# Substitutions in a minibinder against an AbiEii/AbiGii toxin family protein

Target, a bacterial nucleotidyl transferase of this family (possibly a single domain): MQPQPPKQISEYANACLEALVASGLGRTVSLGGAFGLMHYFEYRPTYDVDAWWHESVTTEEQQQVMQVLVTALERYGRVQVRTWGDVTSIELQTNIKKVFSFQIARRSVQLEPAQPTVWPGVLLDSFSDLVASKWWHW

Starting binder, 76 residues in three helices: MEEKEDKIIQLFELFRKFIEEMKKAFKEFIEEEYDDDDDDETYKKFKRKFKKYFYKFMKKLTEVYPGEIIELLLLF

A model of the two together, with the target as the first chain:
Amino acid sequence: MQPQPPKQISEYANACLEALVASGLGRTVSLGGAFGLMHYFEYRPTYDVDAWWHESVTTEEQQQVMQVLVTALERYGRVQVRTWGDVTSIELQTNIKKVFSFQIARRSVQLEPAQPTVWPGVLLDSFSDLVASKWWHW
Amino acid sequence: MEEKEDKIIQLFELFRKFIEEMKKAFKEFIEEEYDDDDDDETYKKFKRKFKKYFYKFMKKLTEVYPGEIIELLLLF
């Protein structure tokens, strides 16, 4: 099954992904979750981005990614960084309401290599890993 | 159409029950094998192995029933 970019991408998701590409940091993440699944079939719309850290990512690169994403979103509103377990969530709030998040987590299982996307360097989880992850977290 | 959807839903519920039973058995196995309260690392290792088995199972299921797996995802 060949992935294709989603037909509709939120303004916030696009700003984040373009900022990662412009900074040369796209290779540090692989797209997952509902946003990843939308590359393979028509799924319910999502504004959020879920991703996984690349296995070789350094702490310095993680800090750079977080700063790049915060900067990319600050023009739209307040940005809050939340962390729990292995998840980092960069959250955009407007009028005291969260309207977008970019979540990145450390993964524990990956069966197939991630694939390239239309965003240079940014990876996408394989279809089988996307499906299995979705069912696991159901 | 409706009979196919009902069979997919029933299969989904059976797999969900299978996963819950596997999680319970896995947790009980860890608790029975260790007398020590410091079993958190062992639990994490076994959870990772179980998650990998689950991913392999889902990969095989998706290869055999790709349309049905997608249809179930769209329901939830």
């Amino acid at each position: 099954m060949q992935p294709q970019p989603p037909k509709q991408i939120s303004e916030y998701a696009n700003a984040c992904l373009e900022a990662l590409v412009a900074s040369g940091l796209g290779r540090t993440v692989s797209l997952g979750g509902a946003f990843g699944l939308m590359h393979y079939f028509e799924y319910r719309p999502t504004y959020d981005v879920d991703a996984w850290w690349h296995e070789s990512v350094t702490t310095e690169e993680q800090q750079q990614v977080m700063q790049v994403l915060v900067t990319a979103l600050e023009r739209y509103g307040r940005v809050q960084v939340r962390t729990w377990g292995d998840v980092t969530s960069i959250e955009l709030q407007t009028n005291i309401k969260k309207v977008f998040s970019f979540q990145i987590a450390r993964r524990s299982v990956q069966l197939e290599p991630a694939q390239p996307t239309v965003w240079p360097g940014v990876l996408l989880d394989s279809f089988s890993d996307l499906v299995a992850s979705k069912w696991w977290h159901w | 159409m409706e009979e196919k959807e009902d069979k997919i839903i029933q299969l989904f519920e059976l797999f969900r029950k299978f996963i819950e039973e596997m999680k319970k058995a896995f947790k009980e196995f860890i608790e029975e094998e260790y007398d020590d309260d410091d079993d958190d690392e062992t639990y994490k290792k076994f959870k990772r192995k179980f998650k990998k088995y689950f991913y392999k199972f889902m990969k095989k299921l998706t290869e055999v029933y790709p349309g049905e797996i997608i249809e179930l995802l769209l329901l939830f």

The site centres on the target's Phe127–Trp135 helix and the loop carrying Trp136 and Trp138. Target loops bearing Ser108–Glu112 and Phe41–Tyr43 flank it. Residue numbers above 76 always belong to the target, and lower ones belong to the binder unless marked otherwise.

All structures and binding effects here are model predictions, and experiments might show something different. Each mutant is built on and compared with the template, the best design up to that point.

## 1. Lys51Leu, Lys59Leu and Leu72Ile

With Lys51Leu, Lys59Leu and Leu72Ile, the binder's predicted affinity falls steeply, and no reliable complex emerges. In the template, Lys51 hydrogen-bonds to target Ser108, Lys59 forms a salt bridge with Glu112, and Leu72 rests on Trp135. Leucine can make neither polar interaction, and isoleucine reshapes the third contact, so any of the three could contribute.

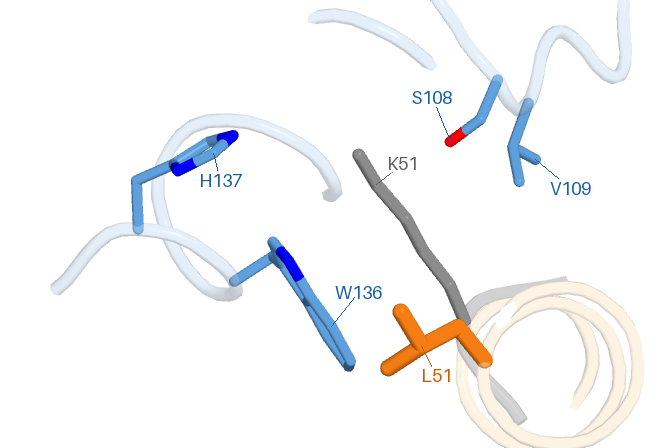
Lys51Leu laid onto the template's pose near target Ser108, Val109 and Trp136, with the old side chain gray, the new one orange and target residues blue. These views use one predicted model apiece and draw its polar contacts as dashes; the text goes by what most predictions agree on, which may be fewer bonds.

## 2. Arg16Gln and Ile69Phe

Here is what Arg16Gln and Ile69Phe do: they sharply lower predicted affinity, leaving the binder's placement uncertain. Arg16 in helix 1 lies against target Trp138, while Ile69 in helix 3 only brushes Val131 and Trp135. Glutamine gives up a cation that suits an aromatic ring, and phenylalanine may be too bulky.

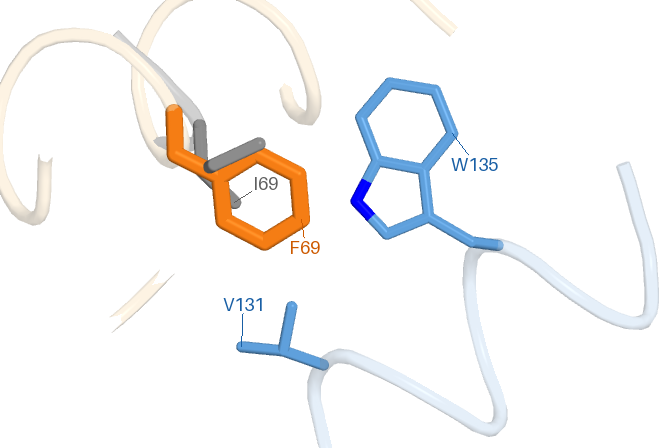
Ile69Phe with target Val131 and Trp135.

## 3. Phe12Trp and Thr62Trp

Introducing Phe12Trp and Thr62Trp greatly decreases predicted affinity. The template sets Phe12 against target Trp135 and Trp138, and Thr62 against Phe127. Crowding by the larger rings is plausible, particularly in place of a small threonine, but there is no trustworthy pose to confirm it.

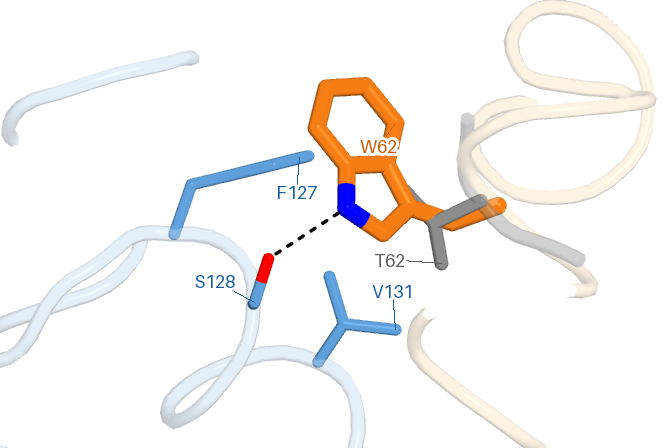
Thr62Trp with target Phe127, Ser128 and Val131.

## 4. Phe12Arg, Tyr55Phe and Leu73Arg

The binder is modified through Phe12Arg, Tyr55Phe and Leu73Arg, and its computed affinity plunges, again without a dependable pose. Template Leu73 sits among target Phe41, Val131, Lys134 and Trp135, so arginine would bring positive charge into a largely nonpolar patch beside a lysine. The loss of Phe12's ring or Tyr55's hydroxyl may also matter.

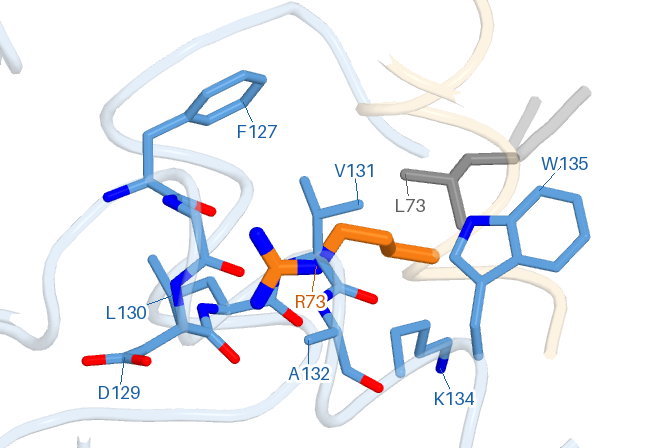
Leu73Arg laid onto the template's pose, with target residues including Val131, Lys134 and Trp135.

## 5. Arg48Phe, Val64Thr and Phe76Gln

Together, Arg48Phe, Val64Thr and Phe76Gln raise predicted affinity. Phe48 in helix 2 keeps the arginine's contact with target Ser108 and adds Val109, a suitable partner for a nonpolar ring. Position 64 stays off the interface. Terminal Gln76 gives up a backbone hydrogen bond to target Arg44 and only grazes target Tyr43, Lys134 and Trp138.

Elsewhere, Thr62 gains Ser128 and Ile69 settles against Val131. Broader packing may explain the gain, though no single substitution can be credited. This mutant becomes the template.

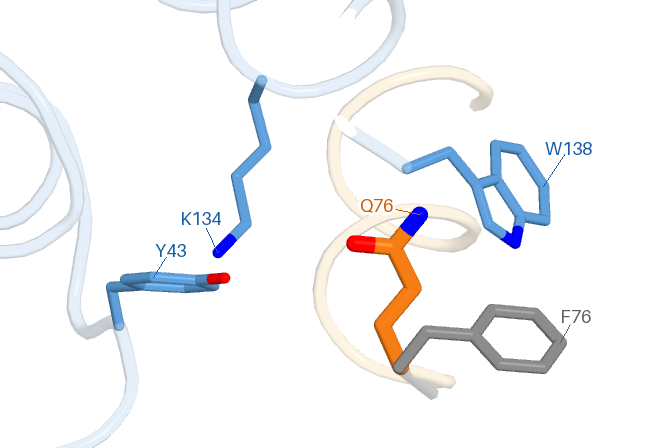
Phe76Gln with target Tyr43, Lys134 and Trp138.

## 6. Leu11Phe, Lys60Ser and Glu71Ala

Introducing Leu11Phe, Lys60Ser and Glu71Ala decreases expected affinity. None of the original residues steadily touches the target, and of the new ones only Ala71 does, at target Phe41. The binder shifts, however. Phe12 and Arg16 gain tryptophan contacts, while Thr62 loses Ser128, Ile69 loses Val131 and Ile70 loses target Phe41. Positions outside the interface can apparently influence how the helices seat.

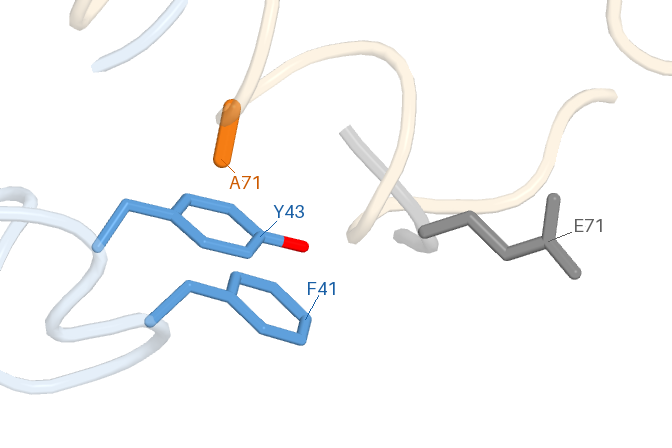
Glu71Ala with target Phe41 and Tyr43, the old binder laid onto the new pose.

## 7. Leu72Glu

Through Leu72Glu alone, modelled affinity falls a long way. Leucine packs against target Trp135, whereas glutamate makes no lasting contact. Leu73 also loses target Phe41 and Thr62 loses Ser128, and new contacts from Lys47 and Tyr55 to Trp136 do not compensate. A carboxylate seems a poor replacement for hydrocarbon beside this ring.

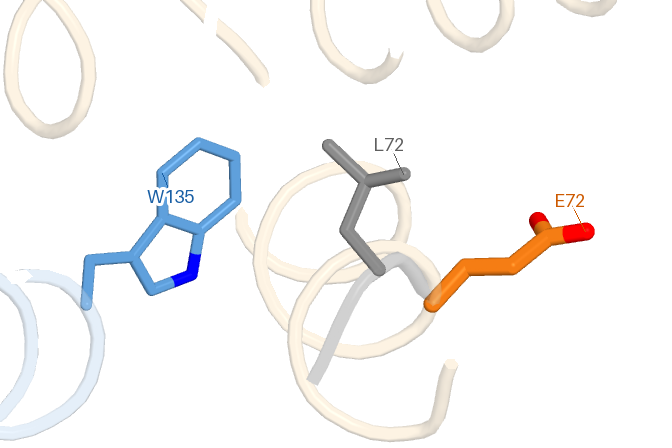
Leu72Glu with target Trp135.

## 8. Phe26Lys and Met58Ile

The effect of Phe26Lys and Met58Ile is to raise predicted affinity. Phe26 in helix 1 has no steady target contact, but lysine lies along Trp138 and hydrogen-bonds to its backbone, using both its hydrocarbon stem and its amine. Ile58 in helix 2 retains methionine's contacts with Ala132 and Trp135 and adds Val131.

Thr62 also reaches Val131, and Ile69 and Leu73 reach Phe127, suggesting a closer fit along the target helix. Either substitution could be responsible, and both enter the template.

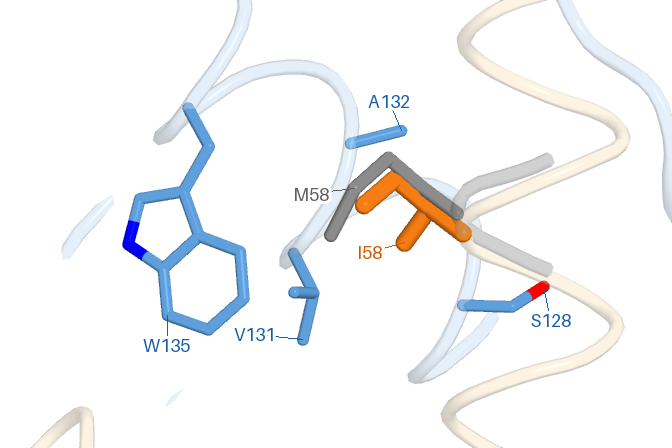
Met58Ile with target Val131, Ala132 and Trp135.

## 9. Met22Phe, Lys52Val and Ile70Leu

Introducing Met22Phe, Lys52Val and Ile70Leu reduces computed affinity. Phe22 loses methionine's contact with target Trp136, and Val52 touches Val109 instead of Leu111. Leu70 keeps target Phe41 and Phe127 and adds target Met1. The reach of the flexible methionine and lysine may be worth more than that addition.

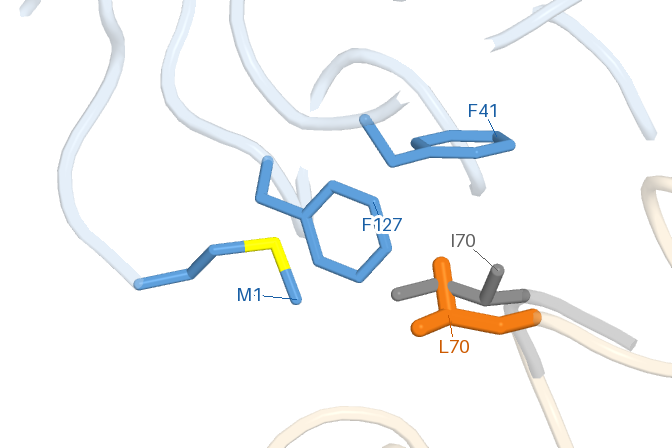
Ile70Leu with target Met1, Phe41 and Phe127.

## 10. Phe50Gly

When the binder is modified through Phe50Gly, its predicted affinity falls. In the current template, Phe50 packs against target Trp138, while glycine offers only a glancing contact with Trp136. The cost probably reflects the missing ring, and glycine may also loosen helix 2.

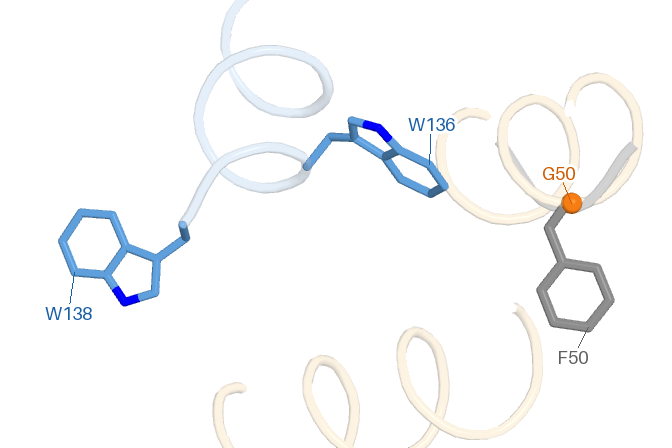
Phe50Gly with target Trp136 and Trp138.

## 11. Phe15Tyr

Here is what Phe15Tyr does: it raises modelled affinity. Both rings pack against target Trp135 from helix 1, and no hydrogen bond to the target appears for the added hydroxyl. The only new contact joins Ile70 to target Met1, so the contacts do little to explain the gain. Tyr15 is carried into the template.

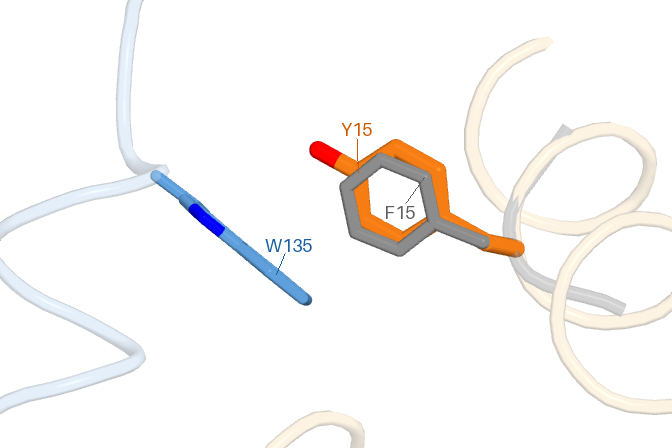
Phe15Tyr with target Trp135.

## 12. Phe50Leu and Pro66Phe

Introducing Phe50Leu and Pro66Phe lowers predicted affinity. Phe66 turns proline's faint contact with target Met1 into packing on both that residue and Phe127. Leu50, however, leaves Trp138 and just skims Trp136. Lys26 and binder Tyr43 also lose their hydrogen bonds to Trp138. Since glycine at position 50 gives up this tryptophan too, the aromatic ring is probably what is missing, although Pro66Phe may contribute.

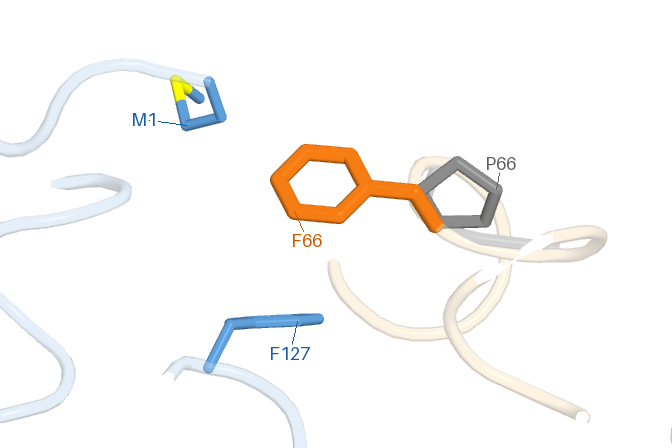
Pro66Phe with target Met1 and Phe127.

## 13. Ile58Val and Leu74Phe

With Ile58Val and Leu74Phe, the binder's expected affinity drops. Valine, one carbon shorter, keeps Val131 and Ala132 but misses Trp135. Phe74 meets target Phe41 and Tyr43 just as leucine does. Leu72 and Gln76 also lose their hold on Trp135, and Leu73 loses target Phe41. Thinner coverage of Trp135 is a likely cause, though either substitution could bring it about.

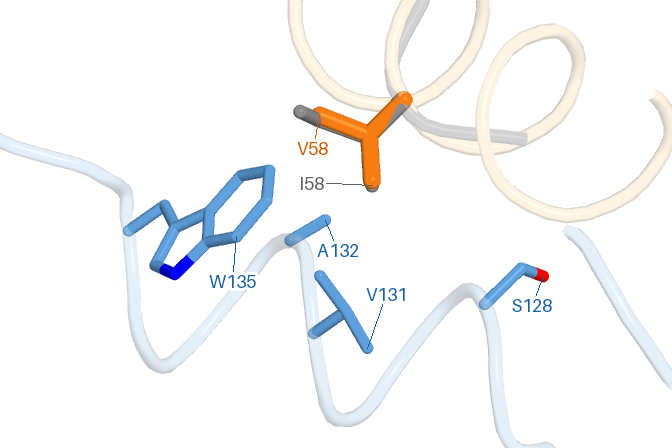
Ile58Val with target Val131, Ala132 and Trp135.

## 14. Lys51Arg

Lys51Arg keeps predicted affinity essentially unchanged. Arginine preserves the packing on target Val109 and Trp136 but lacks the hydrogen bond to Ser108. That bond therefore seems dispensable, at least when a long cationic side chain remains. The template keeps lysine.

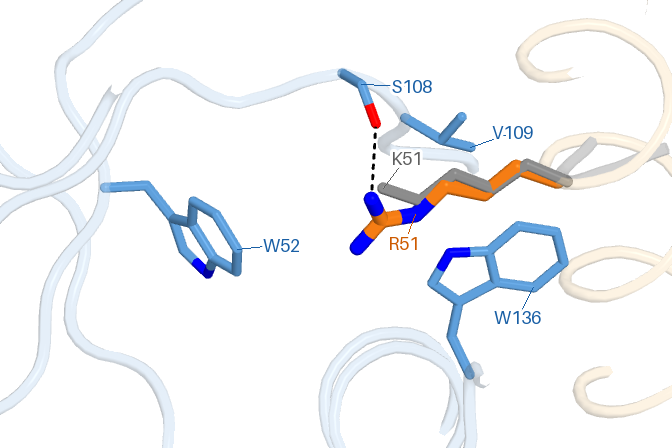
Lys51Arg with target Ser108, Val109 and Trp136.

## 15. Thr62Val and Ile70Lys

Introducing Thr62Val and Ile70Lys leaves computed affinity about the same. Valine, similar in shape to threonine, still meets Phe127, Ser128 and Val131. Lys70 keeps target Met1, Phe41 and Phe127, presumably through its hydrocarbon stem. Tyr15 loses Trp135, while Gln76 packs against it and Tyr55 gains Asp129. Neither substitution is retained.

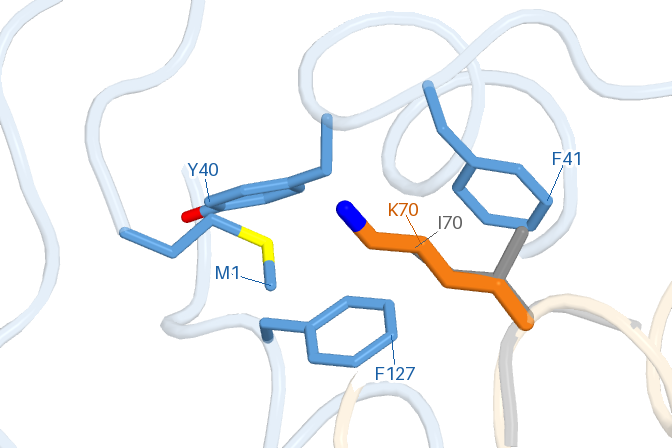
Ile70Lys with target Met1, Phe41 and Phe127.

## 16. Lys59Arg

The binder is modified through Lys59Arg, and its predicted affinity holds roughly steady. Arginine maintains the salt bridge to target Glu112 and the contact with Ser128, and adds Leu111. Tyr55 gains Asp129, and the close approach of like charges between binder Glu63 and Glu112 disappears, without a clear benefit. Either cation appears to serve, and the template stays as it is.

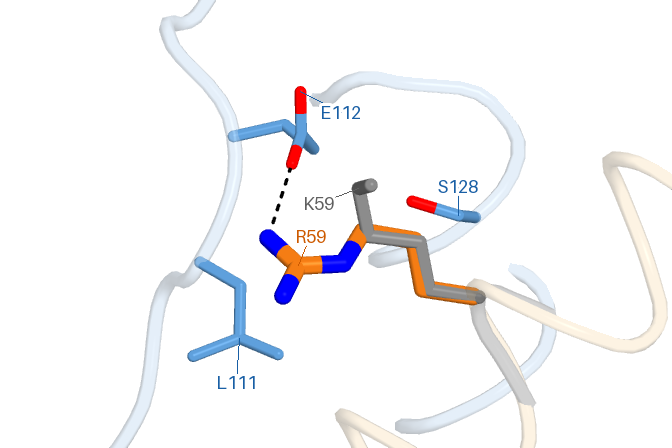
Lys59Arg with target Leu111, Glu112 and Ser128.

## 17. Leu11Phe, Met22Phe and Phe50Gly

Combined, Leu11Phe, Met22Phe and Phe50Gly lower modelled affinity severely. Phe11 gains target Trp135, and position 22 only brushes Trp136 with either side chain. Gly50 again gives up Trp138, and this time Lys26 and binder Tyr43 lose their hydrogen bonds to it as well. The wider loss around Trp138 may explain why the fall exceeds that of Phe50Gly alone, although the template differs too.

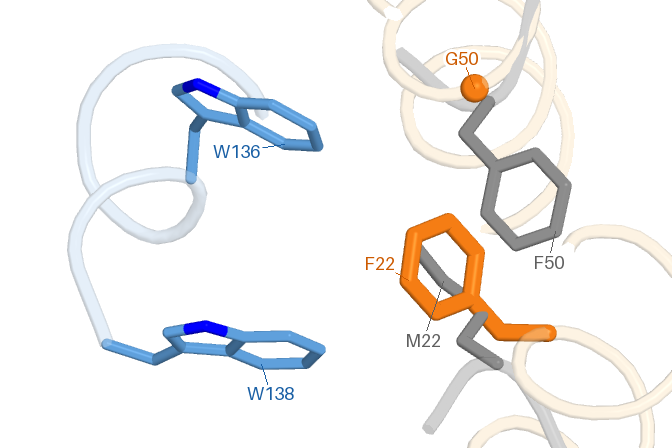
Phe50Gly and Met22Phe with target Trp136 and Trp138.

## 18. Phe54Met and Tyr55Phe

Introducing Phe54Met and Tyr55Phe greatly decreases predicted affinity. Phe54 spans target Ala132, Trp135 and Trp136, whereas methionine keeps only Trp136. Phe55 retains tyrosine's partners, Val109, Leu111, Ala132 and Ser133, and adds Trp136. The hydrogen bonds from Lys26 and binder Tyr43 to Trp138 vanish. The contacts point toward the lost ring at 54, but Tyr55Phe is never tested alone and also appears in mutant 4, so it remains suspect.

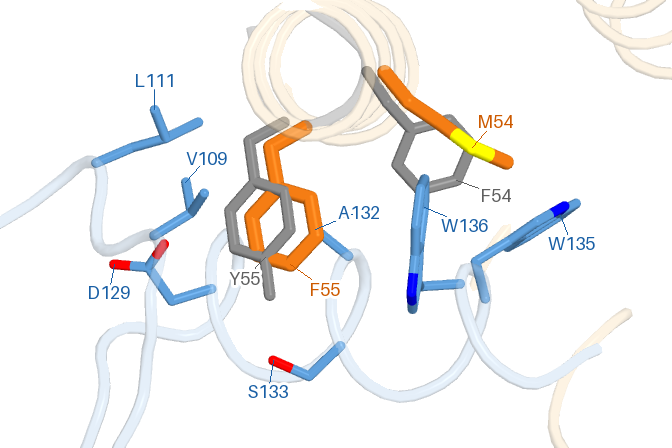
Tyr55Phe and Phe54Met with target residues including Val109, Ala132, Trp135 and Trp136.

## The best design and what the target wants

Mutant 11 is the best overall, with a confidently modelled interface and far higher predicted affinity than the starting binder. It carries Phe15Tyr, Phe26Lys, Arg48Phe, Met58Ile, Val64Thr and Phe76Gln.

Final sequence: MEEKEDKIIQLFELYRKFIEEMKKAKKEFIEEEYDDDDDDETYKKFKFKFKKYFYKFIKKLTETYPGEIIELLLLQ

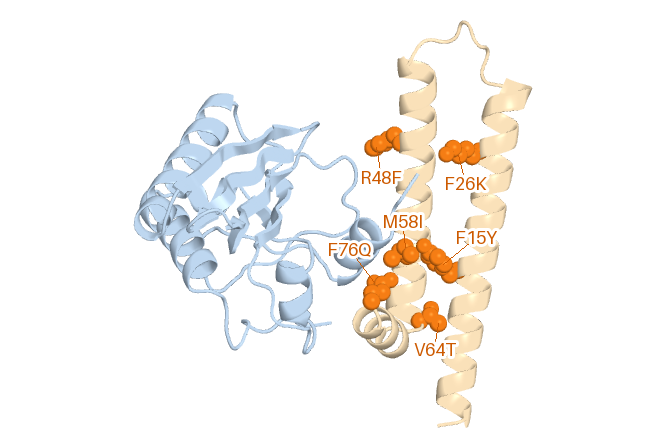
The final complex, with the target pale blue, the binder pale orange and side chains that differ from the start as orange spheres.

The predictions favor a binder that surrounds the target's tryptophans. At Trp135, that means tyrosine at 15, an aromatic ring at 54, isoleucine at 58 and leucines at 72 and 73. At Trp138, it means phenylalanine at 50, with hydrogen bonds from Lys26 and binder Tyr43. The evidence is most direct for positions 15, 50 and 72, each changed alone.

Along the target's Ser108–Glu112 loop, the favored designs have Phe48, Tyr55 and long cations at 51 and 59, where lysine and arginine perform alike. Near Phe127, a compact threonine or valine suits position 62, and position 70 accepts isoleucine or lysine, at least alongside Val62.

The predictions argue against glutamate at 72 and against removing the ring at 50. Less certainly, because they come from combined substitutions, they disfavor arginine at 73, bulky rings at 62 or 69, and smaller side chains at 54 or 58. Added contacts at the edges of the site generally fail to make up for packing lost on Trp135 and Trp138.